# Reading a minibinder's interface with a histidine-containing phosphotransfer protein

The binder covered a mostly helical surface on its target, a plant histidine-containing phosphotransfer protein from Pentapetalae. Leucine, valine and phenylalanine side chains lay there among polar and charged residues, next to a short loop. The 66-residue binder met this surface mainly through its second and fourth helices and nearby loops.

Target sequence: MDADLVQMQKKLADYQNALFKEVRITQIHANLHWFSLSLSAVATGILDSQYLELHELQDESNPEFVVEVVYLFLADSEKLLDDLSRDLTQQNVEFEKAQAQAQKMKGSSCSIGAPRIKNACIEFQKFCQEKNIRGCLRYLQQMKQEFDLVKSKLKALFALEQNVVAAGGSIPKMQPIDLID

Starting binder: GVKSYFRYLRKKYPTYSPKRLAVLLYSQADTDDEFEEAIRVIREEVSDPKEIEEAIEYLRRIHANN

Predicted structure:
């Protein structure tokens, strides 16, 4: 079982146990739905626990932090994928430039917790090193597909976050429960 | 470069902690050299040693998974 999945399952169980000590049922239901979608995203490998850690940096004084980070990632990644598509169809392909651009997307994918995008970037960089244009084009398409999937999941999660706020709550803060020491 | 971008982010997001600014800074890192430069910039530009340590530890965890 993936270590990230085990960590999220533990966090979900701990949150459920704590809720028997709390009062607000409607907030409980919204929070559990948000956690269930996040767990599904981790189980499929679309997001990892780094996404949950990103949420832990958000608080009431900075309620839009995760949205700002994700929006920057989405905007920069869309531009980067368009630039790569154009650059790889030219007569003289600059493979070192394309490899460097993919490195940027690999890094930002790690920051938001998108391991399938990261892995597609790694494969793309391998074909850049080999100057294998056919492999580069194949993994550019894989990067686009994985990006579209992550974008779709993040939009769904943001919609659920609005439901949590509408129910009178905040996105749950995952606090470490040091039960495994 | 990395220093000028950090100063830009700090002006754009004046309420963000150094840890939050570091997350934004790292999303633009190209190489291991730029990661190490980000570490240097945070140590130079942030005054509170505790905030420096927290931001750098977070970046190292992200980078180790990259």
């Amino acid at each position: 079982m993936d270590a990230d999945l085990v960590q999220m399952q533990k966090k979900l169980a701990d949150y459920q146990n704590a809720l028997f000590k709390e009062v607000r049922i409607t907030q409980i239901h919204a929070n559990l739905h948000w956690f269930s979608l996040s767990l599904s995203a981790v189980a499929t490998g679309i997001l990892d626990s780094q996404y949950l850690e990103l949420h832990e940096l958000q608080d009431e004084s900075n309620p839009e932090f995760v949205v700002e980070v994700v929006y920057l990632f989405l905007a920069d990644s869309e531009k980067l994928l368009d630039d790569l598509s154009r650059d790889l169809t030219q007569q003289n392909v600059e493979f070192e430039k394309a490899q460097a651009q993919a490195q940027k997307m690999k890094g930002s994918s790690c920051s938001i917790g998108a391991p399938r995008i990261k892995n597609a970037c790694i494969e793309f960089q391998k074909f850049c090193q080999e100057k294998n244009i056919r492999g580069c084009l194949r993994y550019l398409q894989q990067m686009k597909q994985e990006f579209d999937l992550v974008k779709s999941k993040l939009k769904a999660l943001f919609a659920l976050e609005q439901n949590v706020v509408a129910a009178g709550g905040s996105i749950p803060k995952m606090q470490p429960i040091d039960l495994i020491d | 470069g990395v220093k000028s971008y950090f100063r830009y982010l700090r002006k754009k997001y004046p309420t963000y902690s150094p840890k939050r600014l570091a997350v934004l800074l790292y999303s633009q890192a190209d190489t291991d050299d730029e990661f190490e430069e980000a570490i240097r910039v945070i140590r130079e530009e942030v005054s509170d040693p505790k905030e420096i340590e927290e931001a750098i530890e977070y970046l190292r965890r992200i980078h180790a998974n990259n």

All structures and outcomes here were computed, and none was measured in a laboratory.

## 1. Tyr13Ser/Tyr58Ala

The binder's loop residue Tyr13 grazed target Glu68, while Tyr58, in helix 4, hydrogen-bonded to target Gln50 and rested against Leu57. Introducing both swaps was predicted to leave binding about the same, so the start remained the running best. Ser13 still grazed Glu68, and Ala58 made no lasting contact. A new hydrogen bond from binder Tyr16 to Glu68 may have offset the loss.

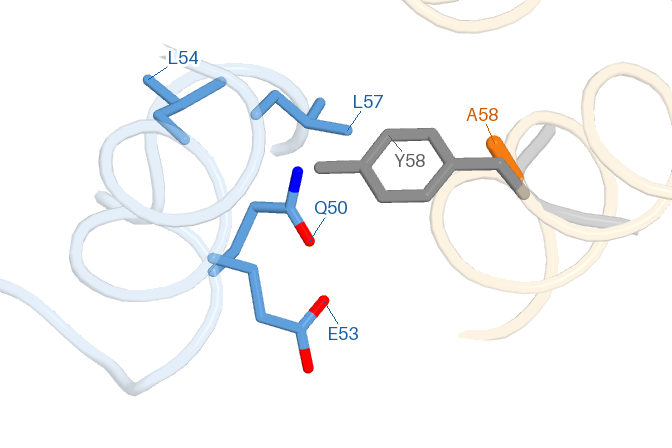
Tyr58Ala near target Gln50, Glu53 and Leu57, with the old side chain gray, the new one orange and target residues blue. Each close-up shows one of several predicted models, with close polar atoms joined by dashes; some don't hold up in repeat predictions, and the text doesn't count them.

## 2. Arg20Gln

Arg20, in binder helix 2, lay against target Leu57, Asn62 and Phe65, hydrogen-bonded to the Leu57 backbone and formed a salt bridge with Asp59. Predicted binding strength seemed far higher than for the running best, and the swap was kept. Gln20 retained the backbone bond and Phe65 contact, and both it and the binder's Thr15 backbone gained hydrogen bonds to Asn62. A compact amide probably suited this target loop better.

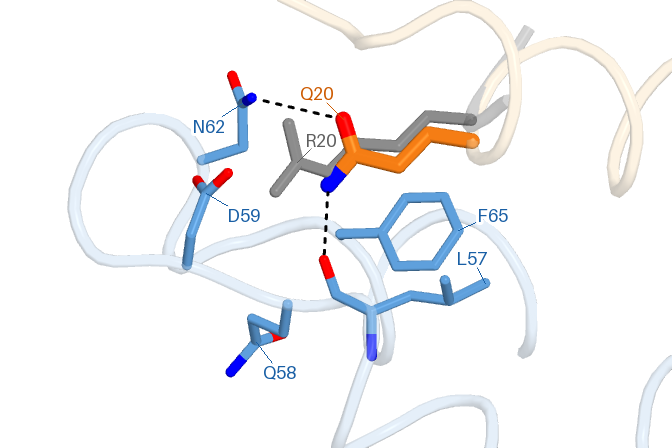
Arg20Gln beside target Leu57, Asp59, Asn62 and Phe65.

## 3. Ser27Met

Ser27, also in binder helix 2, only brushed target Lys104 and Ser108. With methionine, binding was expected to be stronger than the running best's, and the swap was carried forward. Met27 reached target Val69, Leu72, Phe73 and Ser108, probably covering a hydrophobic patch that serine was too short to fill.

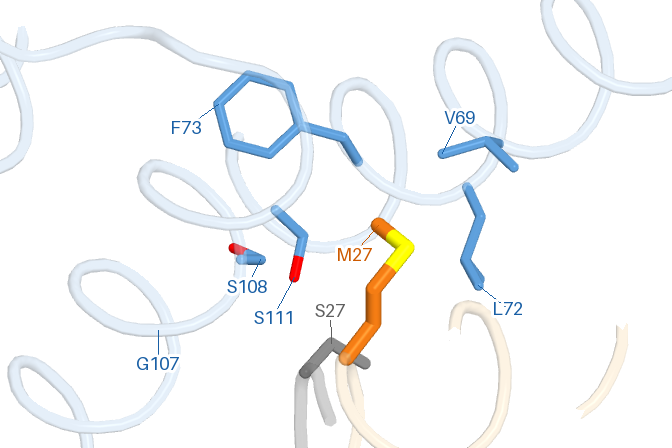
Ser27Met among target Val69, Leu72, Phe73 and Ser108.

## 4. Gln20Arg

This swap restored arginine where binder Gln20 had bonded to target Asn62 and the Leu57 backbone and touched Phe65. Modelled affinity was reduced, and Gln20 stayed. Arginine made both bonds and regained the salt bridge to target Asp59, but the binder's Thr15 backbone lost its bond to Asn62. The larger side chain may have unsettled its neighbors.

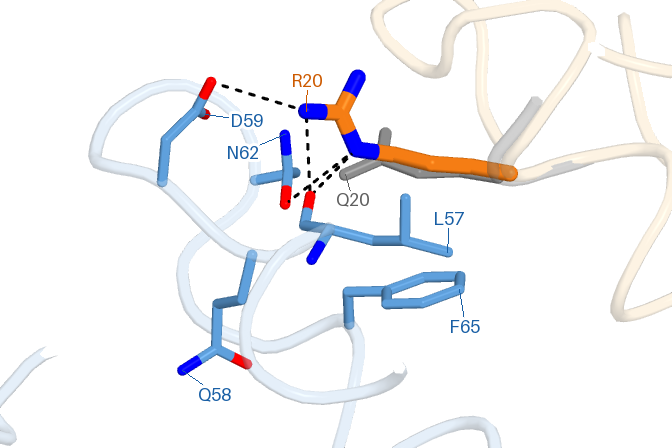
Gln20Arg beside target Leu57, Asp59, Asn62 and Phe65.

## 5. Ser17Lys

Ser17, in a binder loop, had no persistent contact with the target. The computed outcome was no real change in binding, and lysine was not kept. Lys17 formed a salt bridge with target Asp59, but such pairs often add little when water competes for the charges.

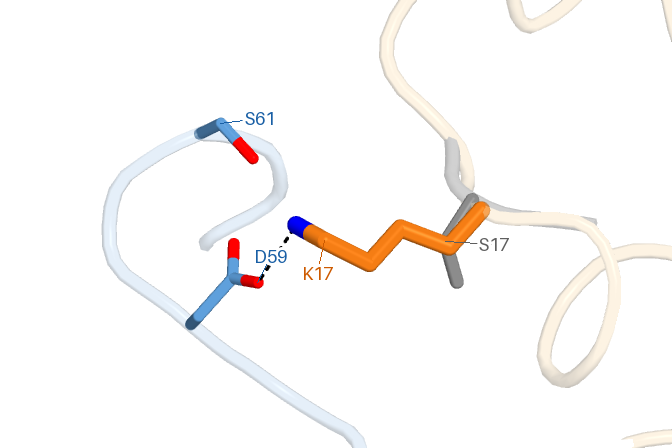
Ser17Lys near target Asp59 and Ser61.

## 6. Tyr16Thr

In the same binder loop, Tyr16 leaned on target Asn62 and Phe65. Introducing threonine was predicted to lower binding sharply, so Tyr16 remained. Thr16 hardly reached Asn62, which lost its bonds to binder Gln20 and the Thr15 backbone. Binder Ile62 also left target Cys110. The ring seemed to support the surrounding contacts as well as making its own.

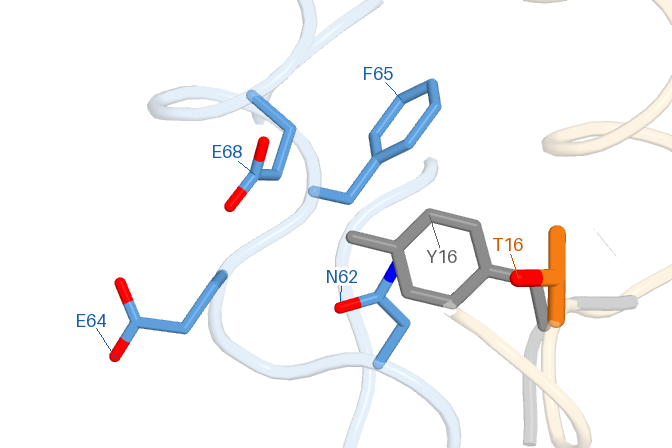
Tyr16Thr near target Asn62, Glu64, Phe65 and Glu68.

## 7. Asp30Glu

Asp30, in the loop after binder helix 2, lay against target Lys104. The variant's predicted binding strength was higher, making it the running best. Glu30 touched both Ala100 and Lys104 of the target, perhaps because it carried the same charge on a longer arm. Binder Asp32 gained a hydrogen bond to target Gln103, while binder Val23 eased away from Phe65.

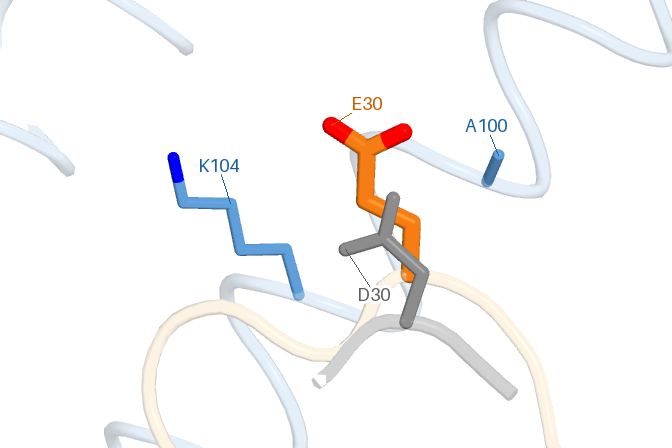
Asp30Glu beside target Ala100 and Lys104.

## 8. Tyr26Arg/Asn66Asp

Tyr26, in binder helix 2, covered target Gly107, and the binder's terminal Asn66 touched target Lys106 and Cys110. Binding was expected to be weaker than the running best's, and neither swap was kept. Arg26 only skimmed target Gly107 and Ser111, Asp66 lost Cys110, and the contacts with target Ala100 and Gln103 disappeared. Either swap could have been responsible.

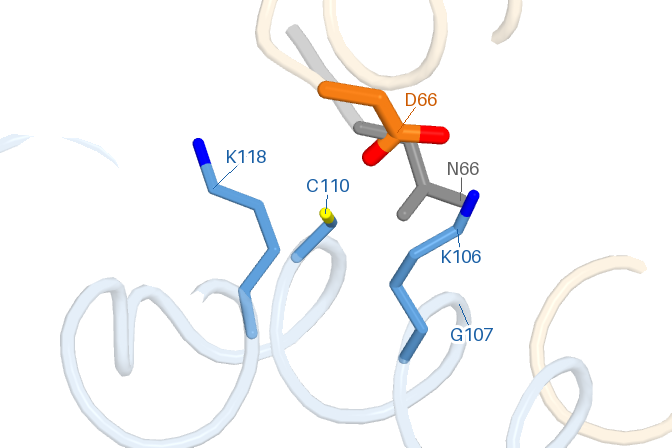
Asn66Asp near target Lys106, Cys110 and Lys118.

## 9. Gln20His

Histidine replaced the binder glutamine that linked target Asn62 and the Leu57 backbone. Computed affinity fell, and Gln20 stayed. His20 kept both hydrogen bonds and pressed against Leu57, but the binder's Thr15 backbone bond was lost, as were contacts with target Ala100 and Gln103. Side-chain shape apparently mattered beyond the bonds themselves.

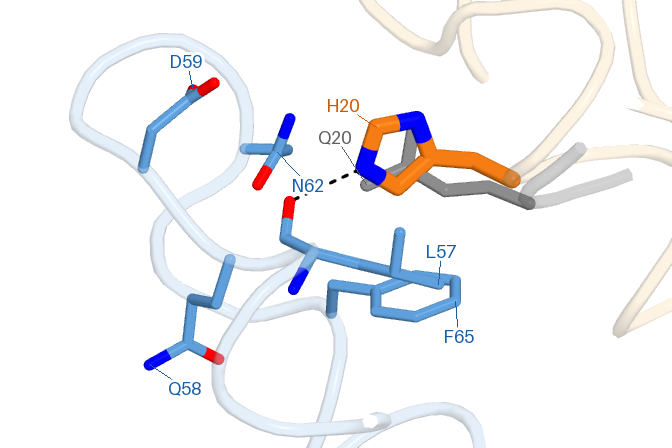
Gln20His beside target Leu57, Asn62 and Phe65.

## 10. Tyr26Asp

Here the binder ring over target Gly107 was replaced on its own. The predicted outcome was a loss of binding, so Tyr26 was retained. Asp26 merely grazed target Ser111, and the Ala100 and Gln103 contacts again vanished. Glycine leaves the helix backbone exposed, and a flat ring probably covered it better than either charged replacement.

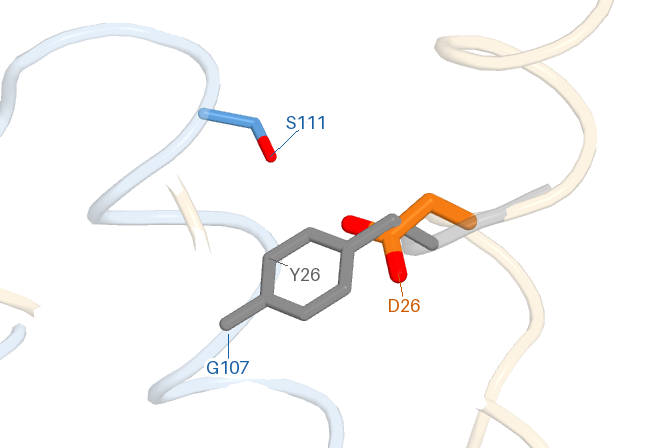
Tyr26Asp near target Gly107 and Ser111.

## 11. Val23His

Val23, in binder helix 2, made only glancing contact with target Leu54, Leu57, Phe65 and Ser111. Introducing histidine was predicted to leave binding essentially unchanged, and the running best stood. His23 settled against target Leu54, Phe65, Val69 and Ser111, but losing the Ala100 and Gln103 contacts may have cancelled that gain.

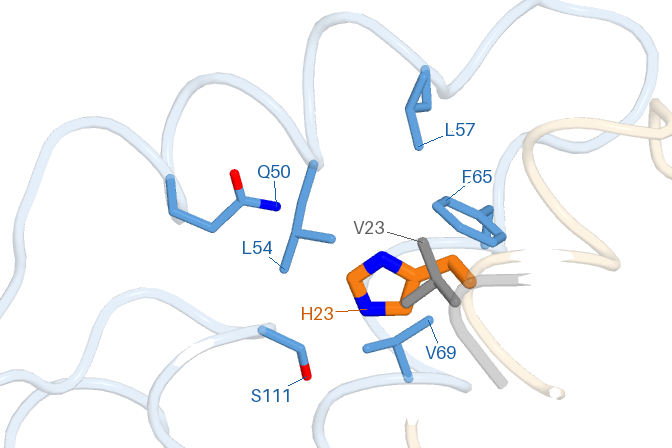
Val23His among target Leu54, Phe65, Val69 and Ser111.

## 12. Val23His/Glu30Asn

This design replaced both the binder's loosely seated Val23 and its Glu30, which touched target Ala100 and Lys104. Modelled binding seemed stronger than for the running best, and both swaps were kept. His23 nestled among target Leu54, Leu57, Phe65, Val69 and Ser111. Asn30 touched target Gly107 and hydrogen-bonded through backbone and side chain to Gln103, which binder Thr31 now also contacted.

Since His23 alone had made little difference, Asn30 probably tipped the balance by securing this loop. It was never tried alone, so it may have needed His23.

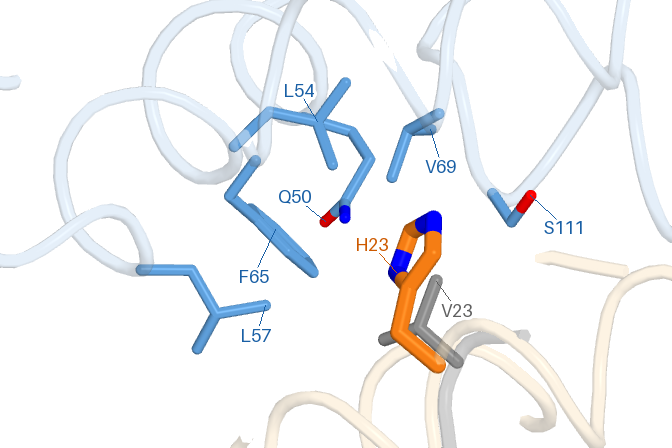
Val23His among target Leu54, Leu57, Phe65, Val69 and Ser111.

## 13. Tyr16Arg

Binder Tyr16 now hydrogen-bonded to target Glu64 as well as resting on Asn62 and Phe65. With arginine, expected binding was weaker than the running best's, and the swap was dropped. Arg16 still touched Asn62 and Phe65 but traded the Glu64 bond for a salt bridge with target Glu68. A long side chain seemed to replace the ring only in part.

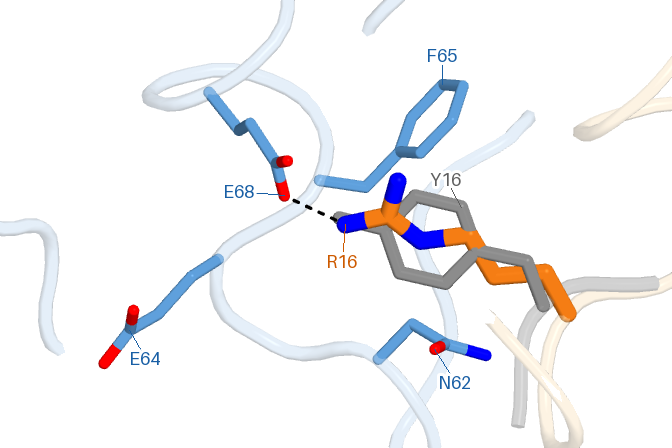
Tyr16Arg near target Asn62, Glu64, Phe65 and Glu68.

## 14. Thr31Ser

The binder's loop residue Thr31 sat against target Gln103. Predicted affinity after the swap was about unchanged, and Thr31 stayed. Ser31 scarcely reached Gln103, suggesting that threonine's methyl group contributed little.

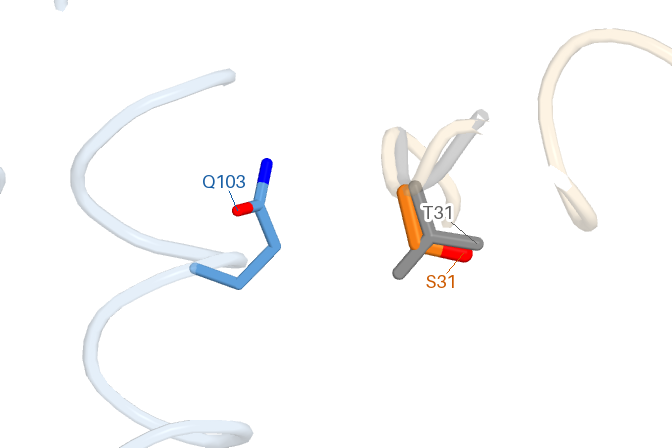
Thr31Ser beside target Gln103.

## 15. His23Phe/Tyr58Phe

Binder His23 contacted target Leu54, Leu57, Phe65, Val69 and Ser111, while binder Tyr58 bonded to target Gln50 and touched Glu53 and Leu57. The computed outcome was a loss of binding, and both swaps were discarded. Phe23 lost Phe65, Phe58 kept only Leu57, and binder Tyr26 and Met27 slipped off target Gly107 and Leu72, respectively. The earlier tolerance of Ala58 pointed toward position 23 as the cause, but neither swap was isolated.

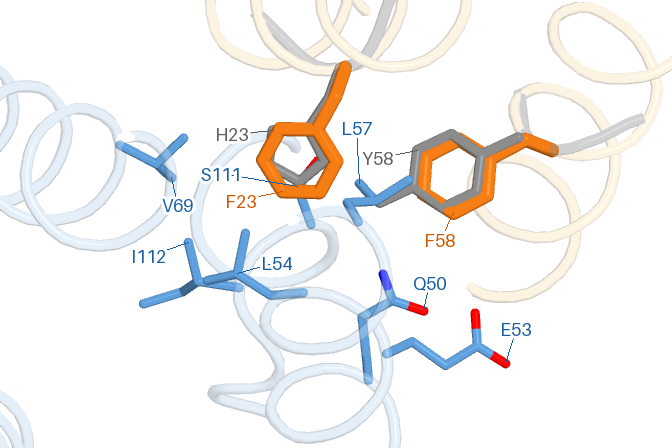
His23Phe/Tyr58Phe near target Gln50, Glu53, Leu54, Leu57, Val69 and Ser111.

## 16. Gln20Tyr

Binder Gln20 still touched target Phe65 and bonded to Asn62 and the Leu57 backbone. Introducing tyrosine was predicted to lower binding, so glutamine remained. Tyr20 kept the backbone bond but lost the one to Asn62, and binder His23 lost contact with target Leu54 and Leu57. Like arginine and histidine, tyrosine pressed against Leu57, suggesting that larger side chains crowded this site.

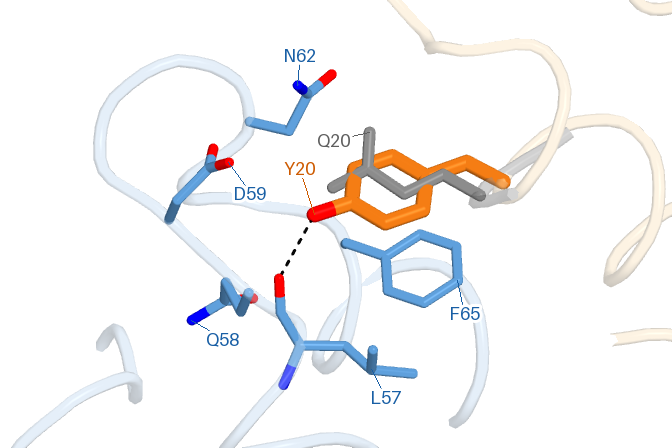
Gln20Tyr beside target Leu57, Asn62 and Phe65.

## What this target wants from a binder

Design 12 was the best overall. It differed from the start by Arg20Gln/Val23His/Ser27Met/Asp30Asn and was predicted to bind far more strongly.

Final binder: GVKSYFRYLRKKYPTYSPKQLAHLLYMQANTDDEFEEAIRVIREEVSDPKEIEEAIEYLRRIHANN

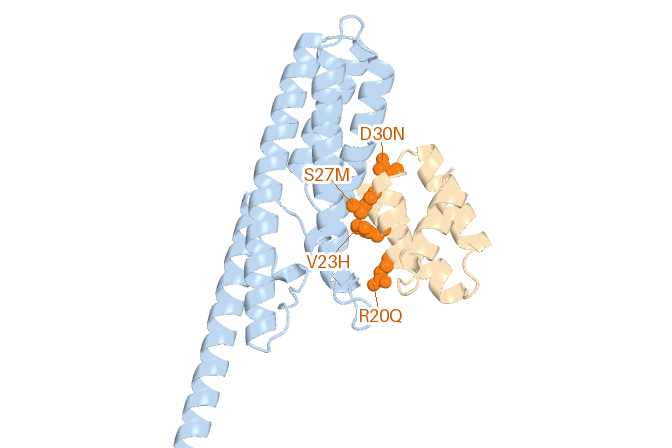
The final complex, with the target pale blue, the binder pale orange and the side chains that differ from the start as orange spheres.

The predictions favored an interface carried by binder helix 2 and its flanking loops. At one end, they preferred a tyrosine ring at position 16 and a compact amide, glutamine, at 20, both facing target Asn62 and Phe65. Farther along, they favored tyrosine at 26 over target Gly107 and a long hydrophobic side chain, methionine, at 27 against target Val69, Leu72 and Phe73. Histidine at 23 was favored together with asparagine at 30, which hydrogen-bonded to target Gln103.

The predictions argued against larger residues at binder position 20, threonine or arginine at 16, aspartate at 26, and the pairs Tyr26Arg/Asn66Asp and His23Phe/Tyr58Phe. Positions 17 and 31 tolerated the swaps tried, as did 13 and 58 when shortened together. New salt bridges from positions 16, 17 and 20 brought no predicted gain, so close fit and neutral hydrogen bonds appeared to be the better guide on this surface.